The target is a MobB domain-containing protein from Eubacteriales, named for molybdopterin-guanine dinucleotide biosynthesis protein B. Its site for this 78-residue minibinder comprises a helical face and the neighbouring strands and loops.

Target sequence: MGYDFVDKKQKVIAVCGVKNSGKTTLLVRLVERLTRLGVKTAVIKHDGHDFACDIPGTDSFQMKEAGAYGTAVFSDNRIFVHKSGTKEREKELIKLFPEADIIFLEGMKESNYPKIEVIRGAVSEQPVSNPEGRFLIVTDRAAEGFEEPSAGLEEINIIAERILKVAGWKKNEQSWQ

Starting binder: MSKKIVVVLPLTKEQVEELKSKTGELPVEHNGKQFLVLWSTLSGDVLAALIKDDEIIDVFDAELIEENGKYEVYVYDD

Here is the predicted structure of the unmutated complex.
Amino acid sequence: MGYDFVDKKQKVIAVCGVKNSGKTTLLVRLVERLTRLGVKTAVIKHDGHDFACDIPGTDSFQMKEAGAYGTAVFSDNRIFVHKSGTKEREKELIKLFPEADIIFLEGMKESNYPKIEVIRGAVSEQPVSNPEGRFLIVTDRAAEGFEEPSAGLEEINIIAERILKVAGWKKNEQSWQ
Amino acid sequence: MSKKIVVVLPLTKEQVEELKSKTGELPVEHNGKQFLVLWSTLSGDVLAALIKDDEIIDVFDAELIEENGKYEVYVYDD
Repeated sequence: MGYDFVDKKQKVIAVCGVKNSGKTTLLVRLVERLTRLGVKTAVIKHDGHDFACDIPGTDSFQMKEAGAYGTAVFSDNRIFVHKSGTKEREKELIKLFPEADIIFLEGMKESNYPKIEVIRGAVSEQPVSNPEGRFLIVTDRAAEGFEEPSAGLEEINIIAERILKVAGWKKNEQSWQ
Repeated sequence: MSKKIVVVLPLTKEQVEELKSKTGELPVEHNGKQFLVLWSTLSGDVLAALIKDDEIIDVFDAELIEENGKYEVYVYDD
């Protein structure tokens, strides 16, 4: 197991931080950057409150409001799925994205997934995530205050590539030659 | 430290200034290969990405060495 080639299998990276740290803003910008570089990403977010993502008035929304346990809508280019009353864990959701190169988890601060933590000095002073697996602090504070390497809040390009480096991501081993 | 040098990218002073600008990135062609060099103003961290057909192929740790009027990015493989 230890000397296998770096393969093309997906890698999972958590993005953590307290409420209002800017983790969602950072993640959106990371997805934009990585997509431009040809990296296929997926994002899994745990929302601690109930949520609504379906558009009122659509056929799928009406069927859900009529009591359907689940709905699915598809076209040639995309799918949308809703299921109610489930306690899906992130590991089951990861399986929905076998084509993704990188899967981001927004949250999961207690886990030992590889993770970055966002620290905006106006909101928090210290990391809150499990230090196991934490490889980067993204912050507007001085770098000396943290054990992990750090990068600035606006340094999206190097953060994205540090993520790829840590994930061991390679596009295609044959293309290096 | 078991880093091995993959390549050394010579830079001009103007290229170093561009690398350290607010974008923090510099495209570099060397021996028919395209690299994108990145620099963090917060930490001084340096990375080099290998680019092919406008897509990222691989990412390496790197180091910017400035001495005796020469500027070089050492690209490492671990």

Every structure and effect on binding described here was computed, not measured. Each trial was built on, and compared with, the best design so far, called the reference. Mutated residues always belong to the binder, and the residues they touch to the target.

## Trial 1: Glu25→Trp + Ser40→Lys

Glu25 hydrogen-bonded to the target's Asn157, while Ser40 bonded to Glu155 and rested against Ile158. Replacing both was predicted to be strongly deleterious. The binder could no longer be placed reliably, perhaps because two bulkier side chains disrupted these polar contacts.

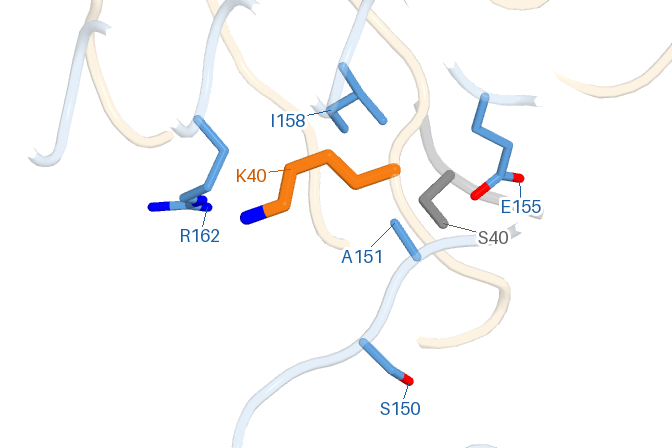
Ser40→Lys, laid onto the reference pose near target Glu155 and Ile158, with the old side chain gray, the new one orange and target residues blue. Here and below, any dashes link polar atoms that lie close in one sampled model; the text counts only contacts that most of the models share.

## Trial 2: Leu47→Arg + Leu50→Phe + Asp54→Ser

Leu47 lay against Ile158, Glu161 and Arg162 on the target helix, Leu50 touched Trp176, and Asp54 grazed Arg36. The prediction was strongly deleterious, with no dependable binding geometry. Putting arginine beside the target's Arg162 was a plausible cause, though the other mutations may have contributed.

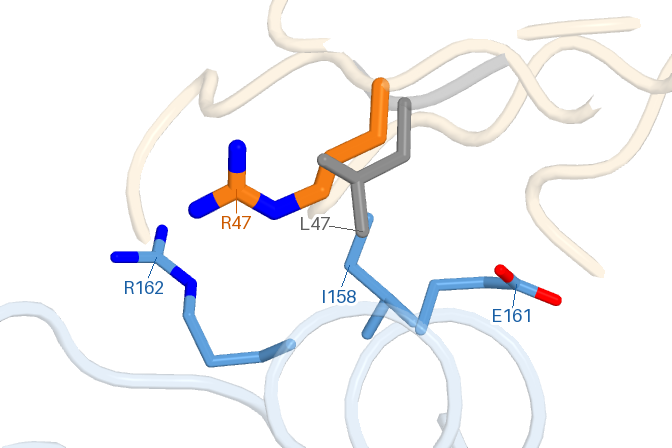
Leu47→Arg beside target Ile158, Glu161 and Arg162.

## Trial 3: Asp54→Leu + Ile57→Thr

Asp54 only brushed the target's Arg36, whereas Ile57 packed against Lys171 and paired with its backbone. These mutations were predicted to be neutral and were not kept. Leu54 found no steady partner, and binder Ile56 lost its backbone bond to target Leu37. Thr57 preserved the contacts with Lys171, probably because backbone pairing depends little on the side chain.

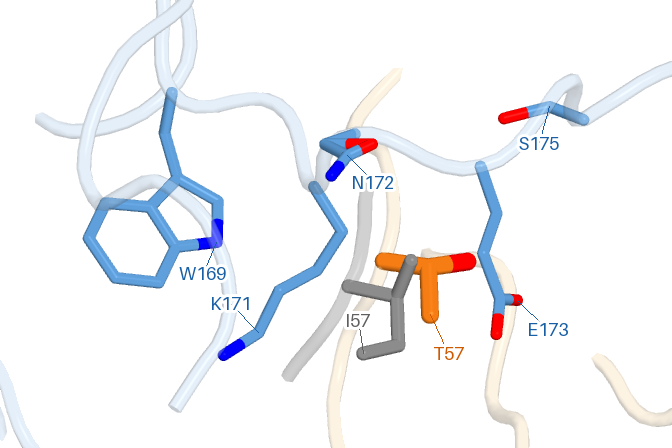
Ile57→Thr with target Trp169, Lys171 and Asn172.

## Trial 4: Thr41→Ser + Ile57→Leu

Thr41, in a binder loop, hydrogen-bonded to the target's Glu155 through both backbone and side chain; Ile57 lay along Lys171. The pair was predicted to be beneficial, and the variant became the reference. Ser41 retained the hydroxyl and Leu57 the hydrophobic character, but their contacts were unchanged and did not explain the gain.

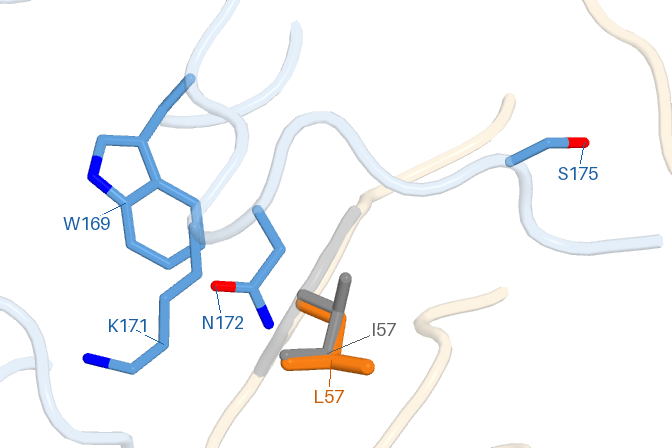
Ile57→Leu near target Trp169, Lys171 and Ser175.

## Trial 5: Leu36→Arg + Leu42→Glu

Leu36 scarcely reached the target's Arg33 and Glu161, while Leu42 covered the strand from Ser150 to Gly152. Charging both positions was predicted to be deleterious. Arg36 sat close to the like charge of Arg33, and Glu42 lost the packing on Ser150, although its backbone bonded to Glu155. Repulsion, poorer packing or both could have been responsible.

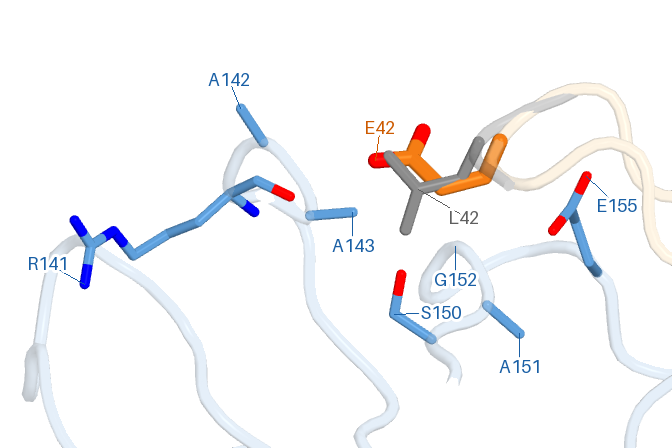
Leu42→Glu beside target Ser150, Ala151, Gly152 and Glu155.

## Trial 6: Asp45→Tyr + Val59→Ile

Asp45 formed a salt bridge with the target's Arg162 and touched Ile158. Further along that helix, Val59 met Glu161, Leu164 and Lys165. The prediction was beneficial, and both mutations were carried forward.

Tyr45 packed against Pro149, Ile158 and Arg162 and hydrogen-bonded to the arginine, while Ile59 kept valine's partners. Binder Asp61 gained a salt bridge to target Lys165, and some packing elsewhere was lost. Broader nonpolar coverage probably outweighed the loss of the Asp45 salt bridge, though neither mutation was tested alone.

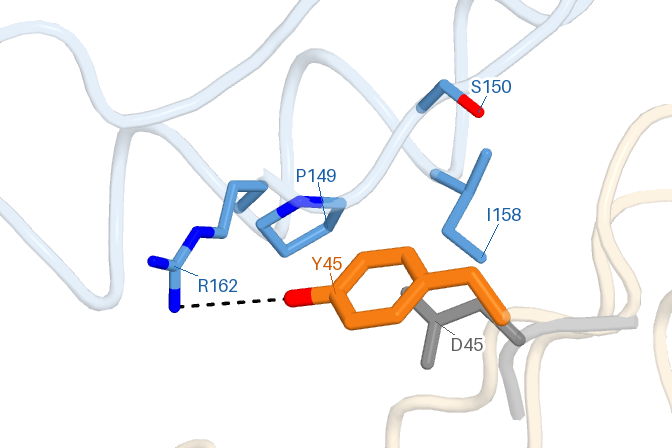
Asp45→Tyr among target Pro149, Ser150, Ile158 and Arg162.

## Trial 7: Phe35→Leu + Leu50→Val

Phe35 and Leu50 touched Trp176 and Ser175, respectively, near the target's C terminus. Shrinking them was predicted to be neutral, so the reference stood. Both new side chains met Trp176, suggesting that smaller hydrophobic residues served this tail about equally well.

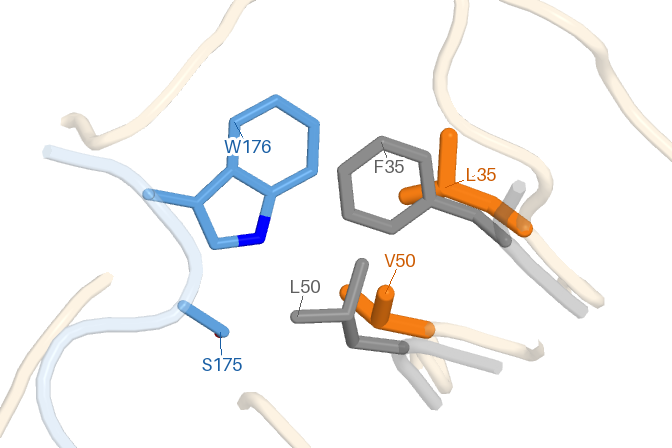
Leu50→Val + Phe35→Leu with target Ser175 and Trp176.

## Trial 8: Glu25→Asn + Ser43→Leu + Tyr45→Lys

Glu25 bonded to the target's Asn157 and Ser43 to the backbone of Ser150, while Tyr45 spanned Pro149, Ile158 and Arg162. Together the mutations were predicted to be strongly deleterious, and no convincing complex emerged. Leucine lacks serine's hydroxyl and lysine would bring positive charge toward Arg162, so several causes were possible.

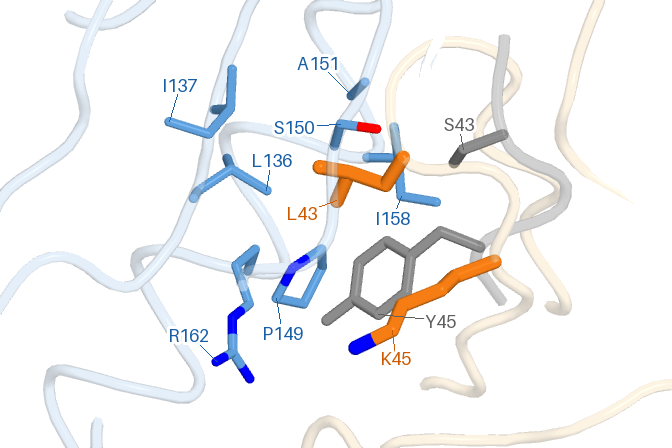
Tyr45→Lys + Ser43→Leu, laid onto the reference pose near target Pro149, Ser150, Ile158 and Arg162.

## Trial 9: Glu25→Lys + Phe60→Val

Glu25 both packed against and bonded to the target's Asn157, and Phe60 leaned on Trp176. A strongly deleterious effect was predicted, leaving the binder's position uncertain. Lysine cannot accept a hydrogen bond as glutamate does, which may have mattered, but its effect could not be separated from removal of the ring.

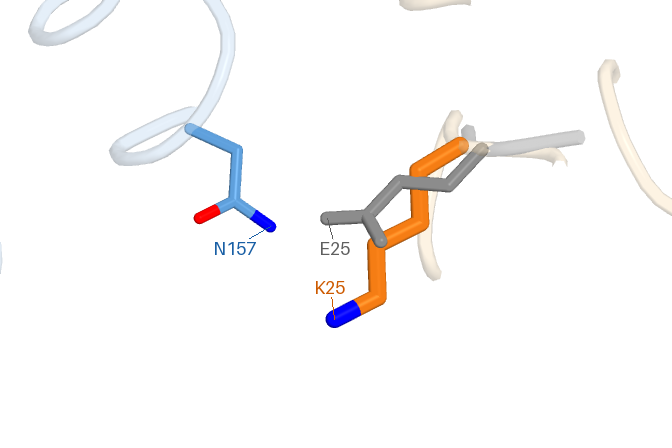
Glu25→Lys next to target Asn157.

## Trial 10: Leu47→His + Phe60→Trp

Leu47 sat among the target's Ile158, Glu161 and Arg162, with Phe60 out by Trp176. This combination was predicted to be strongly deleterious and gave no reliable pose. Histidine, flat and polar, probably fitted poorly against Ile158 and the aliphatic stems of its charged neighbours; the larger tryptophan may also have interfered.

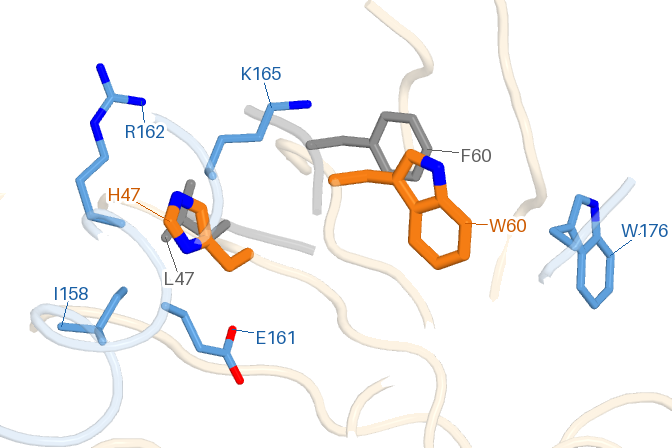
Leu47→His + Phe60→Trp with target Ile158, Glu161, Arg162 and Trp176.

## Trial 11: Val46→Phe + Asp58→Glu + Phe60→Ile

Val46 made glancing contact with the target's Ile158, Asp58 touched Lys170, and Phe60 touched Trp176. The predicted effect was strongly deleterious, with no well-defined complex. Such peripheral contacts did not explain so large a change, although the mutations might have disturbed the binder's own sheet.

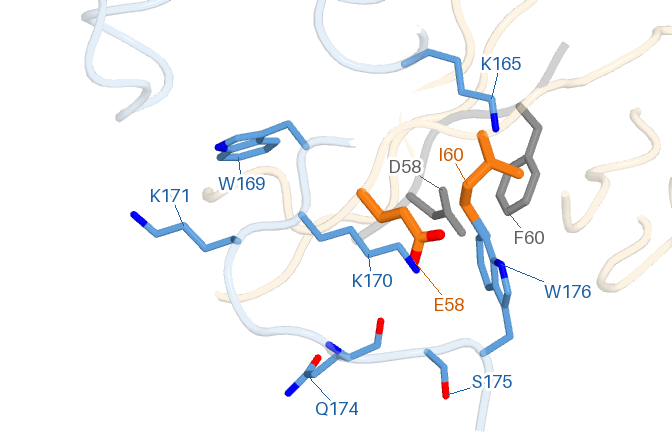
Asp58→Glu + Phe60→Ile near target Lys165, Lys170 and Trp176.

## Trial 12: Leu42→Val + Ala49→Ser + Phe60→Tyr

Leu42 rested on the target's Ala143 and Ser150 to Gly152, Ala49 just reached Glu161, and Phe60 met Trp176. The set was predicted to be beneficial and gave the new reference.

Val42 kept the strand contacts, added Arg141 and made a backbone-to-backbone hydrogen bond with Ala143. Ser49 bonded to Glu161, while Tyr60 only skimmed Lys165. Packing on target Trp176 was lost, as was the bond from binder Tyr45 to target Arg162. The shorter valine may have let the loop settle closer while serine added a polar anchor, but the credit belonged to the three mutations together.

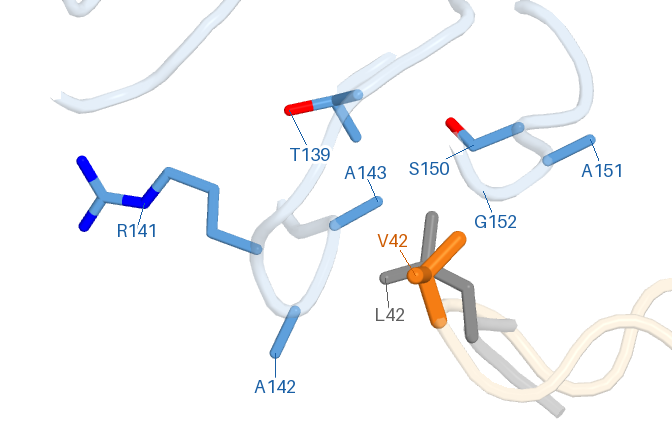
Leu42→Val among target Arg141, Ala143, Ser150, Ala151 and Gly152.

## Trial 13: Tyr45→Phe + Ile59→Thr

Tyr45 covered the target's Pro149, Ile158 and Arg162, and Ile59 covered Glu161, Leu164 and Lys165. Changing them was predicted to be deleterious. Phe45 kept its partners and added Leu136, whereas Thr59 bonded to Glu161 but lost Leu164. Binder Val42 also let go of target Arg141 and Ala143. The new hydrogen bond apparently did not repay these losses, though the missing tyrosine hydroxyl could also have counted.

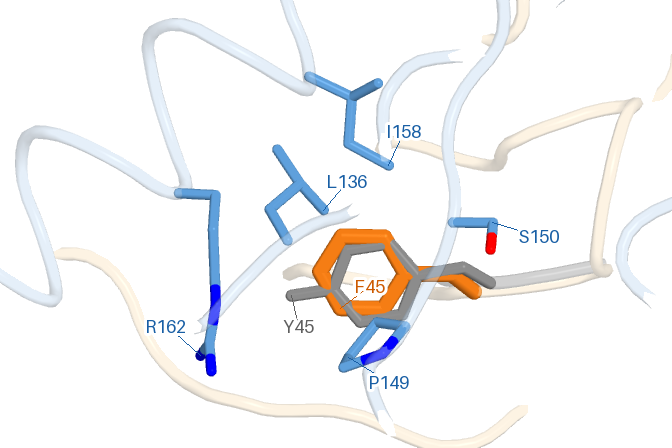
Tyr45→Phe beside target Leu136, Pro149, Ile158 and Arg162.

## Trial 14: Leu38→Glu + Ser49→Asn + Ile59→Val

All three original residues met the target's Glu161, Ser49 through a hydrogen bond. Leu38 also touched Asn157 and Ile158, and Ile59 reached Leu164 and Lys165. The prediction was strongly deleterious, without a trustworthy pose. Since valine had served at position 59 earlier, likelier causes were the carboxylate of Glu38 beside Glu161 or crowding by Asn49.

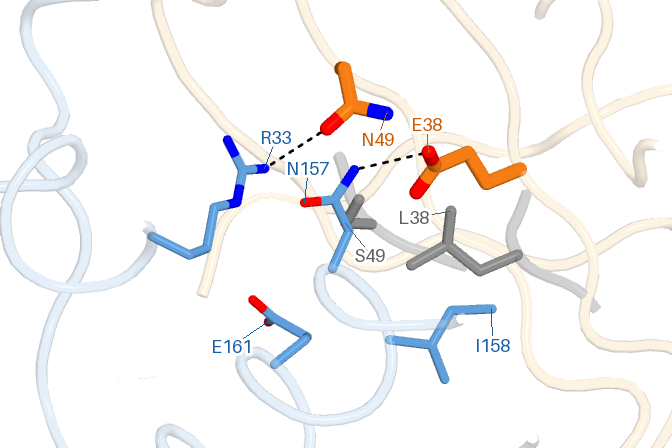
Leu38→Glu + Ser49→Asn with target Asn157, Ile158 and Glu161.

## Trial 15: Leu47→Gln + Ile59→Asp

Between them, Leu47 and Ile59 covered the target helix from Ile158 to Lys165. Making both polar was predicted to be strongly deleterious, and the binder had no settled placement. The mutations probably removed hydrophobic packing while setting an aspartate against the like charge of Glu161.

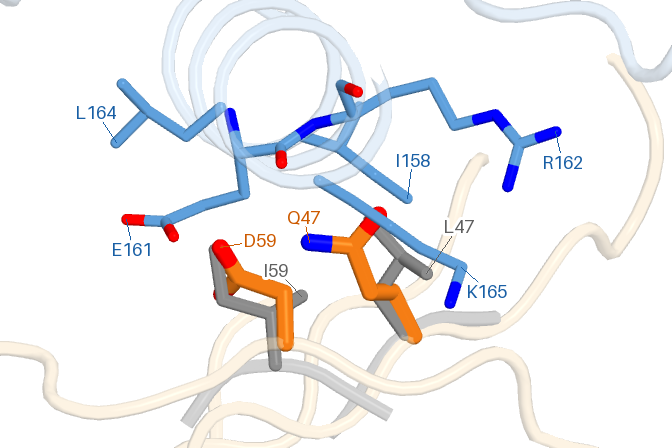
Leu47→Gln + Ile59→Asp along target Ile158, Glu161, Arg162, Leu164 and Lys165.

## Trial 16: Val42→Lys + Asn68→Asp

Val42 packed on the target's Arg141 and Ser150 to Gly152 and paired with the backbone of Ala143; Asn68 had no consistent contact. These mutations were predicted to be deleterious. Lys42 kept the strand contacts and bonded to the backbone of Asp140, but lost Arg141 and Ala143, while Asp68 remained unengaged. As with glutamate earlier, a long charged side chain seemed ill suited to position 42.

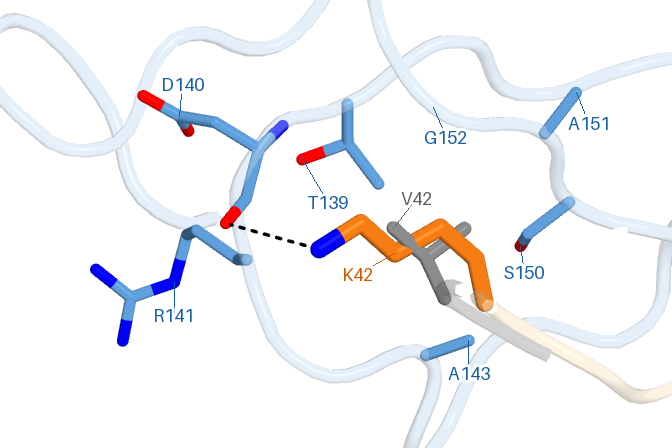
Val42→Lys near target Asp140, Arg141, Ala143 and Ala151.

## Trial 17: Leu47→Phe + Ile59→Asp

Leu47 touched the target's Ile158 and Arg162, Ile59 touched Leu164 and Lys165, and both met Glu161. The predicted outcome was strongly deleterious, with no credible arrangement of the complex. Keeping position 47 hydrophobic did not rescue a design carrying Asp59, so the aspartate, the ring's bulk or both may have been at fault.

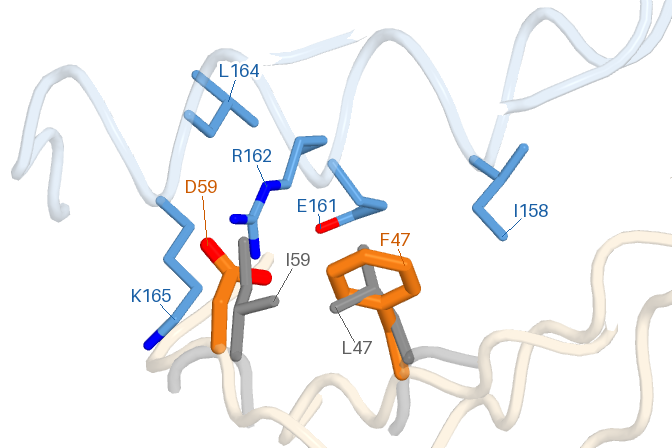
Leu47→Phe + Ile59→Asp beside target Ile158, Glu161, Arg162, Leu164 and Lys165.

## Trial 18: Ser43→Thr + Leu47→Tyr

Ser43 rested on the target's Ser150 and bonded to its backbone, while Leu47 lay against Ile158, Glu161 and Arg162. Enlarging both was predicted to be strongly deleterious, and the binding mode became uncertain. Threonine retains a hydroxyl, which made the bulky tyrosine the likelier cause, although the extra methyl at position 43 could not be excluded.

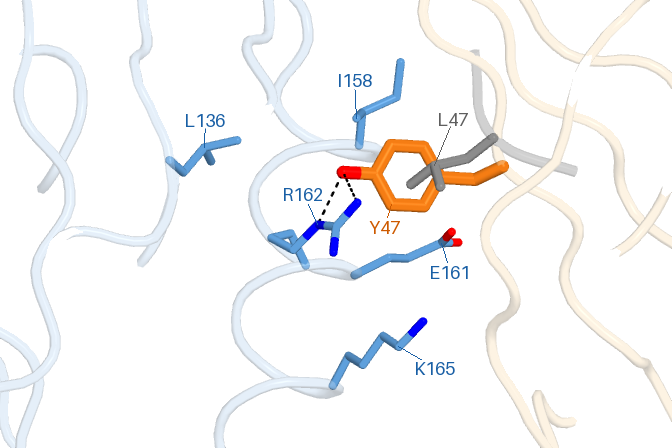
Leu47→Tyr among target Leu136, Ile158, Glu161 and Arg162.

## The final design

The best design came from trial 12: MSKKIVVVLPLTKEQVEELKSKTGELPVEHNGKQFLVLWSSVSGYVLASLIKDDEILDIYDAELIEENGKYEVYVYDD

It carried Thr41→Ser + Leu42→Val + Asp45→Tyr + Ala49→Ser + Ile57→Leu + Val59→Ile + Phe60→Tyr. Together these were predicted to be strongly beneficial relative to the start, and the interface was modelled with confidence.

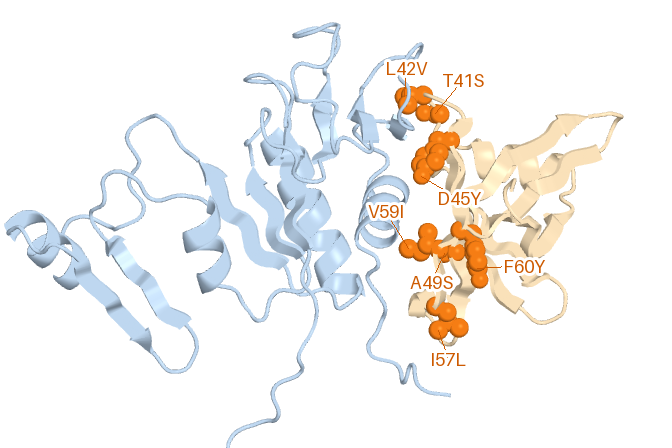
The final complex, with the target pale blue, the binder pale orange and side chains that differ from the start as orange spheres.

## What the target wants from a binder

The predictions favored a hydrophobic sheet face against the target helix from Asn157 to Lys165, carried by binder Leu38, Tyr45, Leu47 and Ile59. Although that helix is rich in charged residues, their aliphatic stems joined Ile158 and Leu164 in offering a surface to pack on. Every variant that replaced binder Leu47 with a charged, polar or aromatic residue fared far worse, though each also had other mutations.

In the binder's loop, the predictions favored a compact nonpolar residue at position 42, over target Ser150 to Gly152, with serines at 40, 41 and 43 bonding to target Glu155 or the Ser150 backbone. Polar contacts completed the interface: binder Glu25 with target Asn157, binder Ser49 with target Glu161, and binder Asp61 and Asp78 with target Lys165. Packing on the target's Trp176 appeared dispensable.

With the caution that mutations always came in groups, the predictions argued against charge at binder positions 38 and 42, polar residues at 59, positive charge next to the target's arginines, and giving up the binder's Glu25 or Leu47.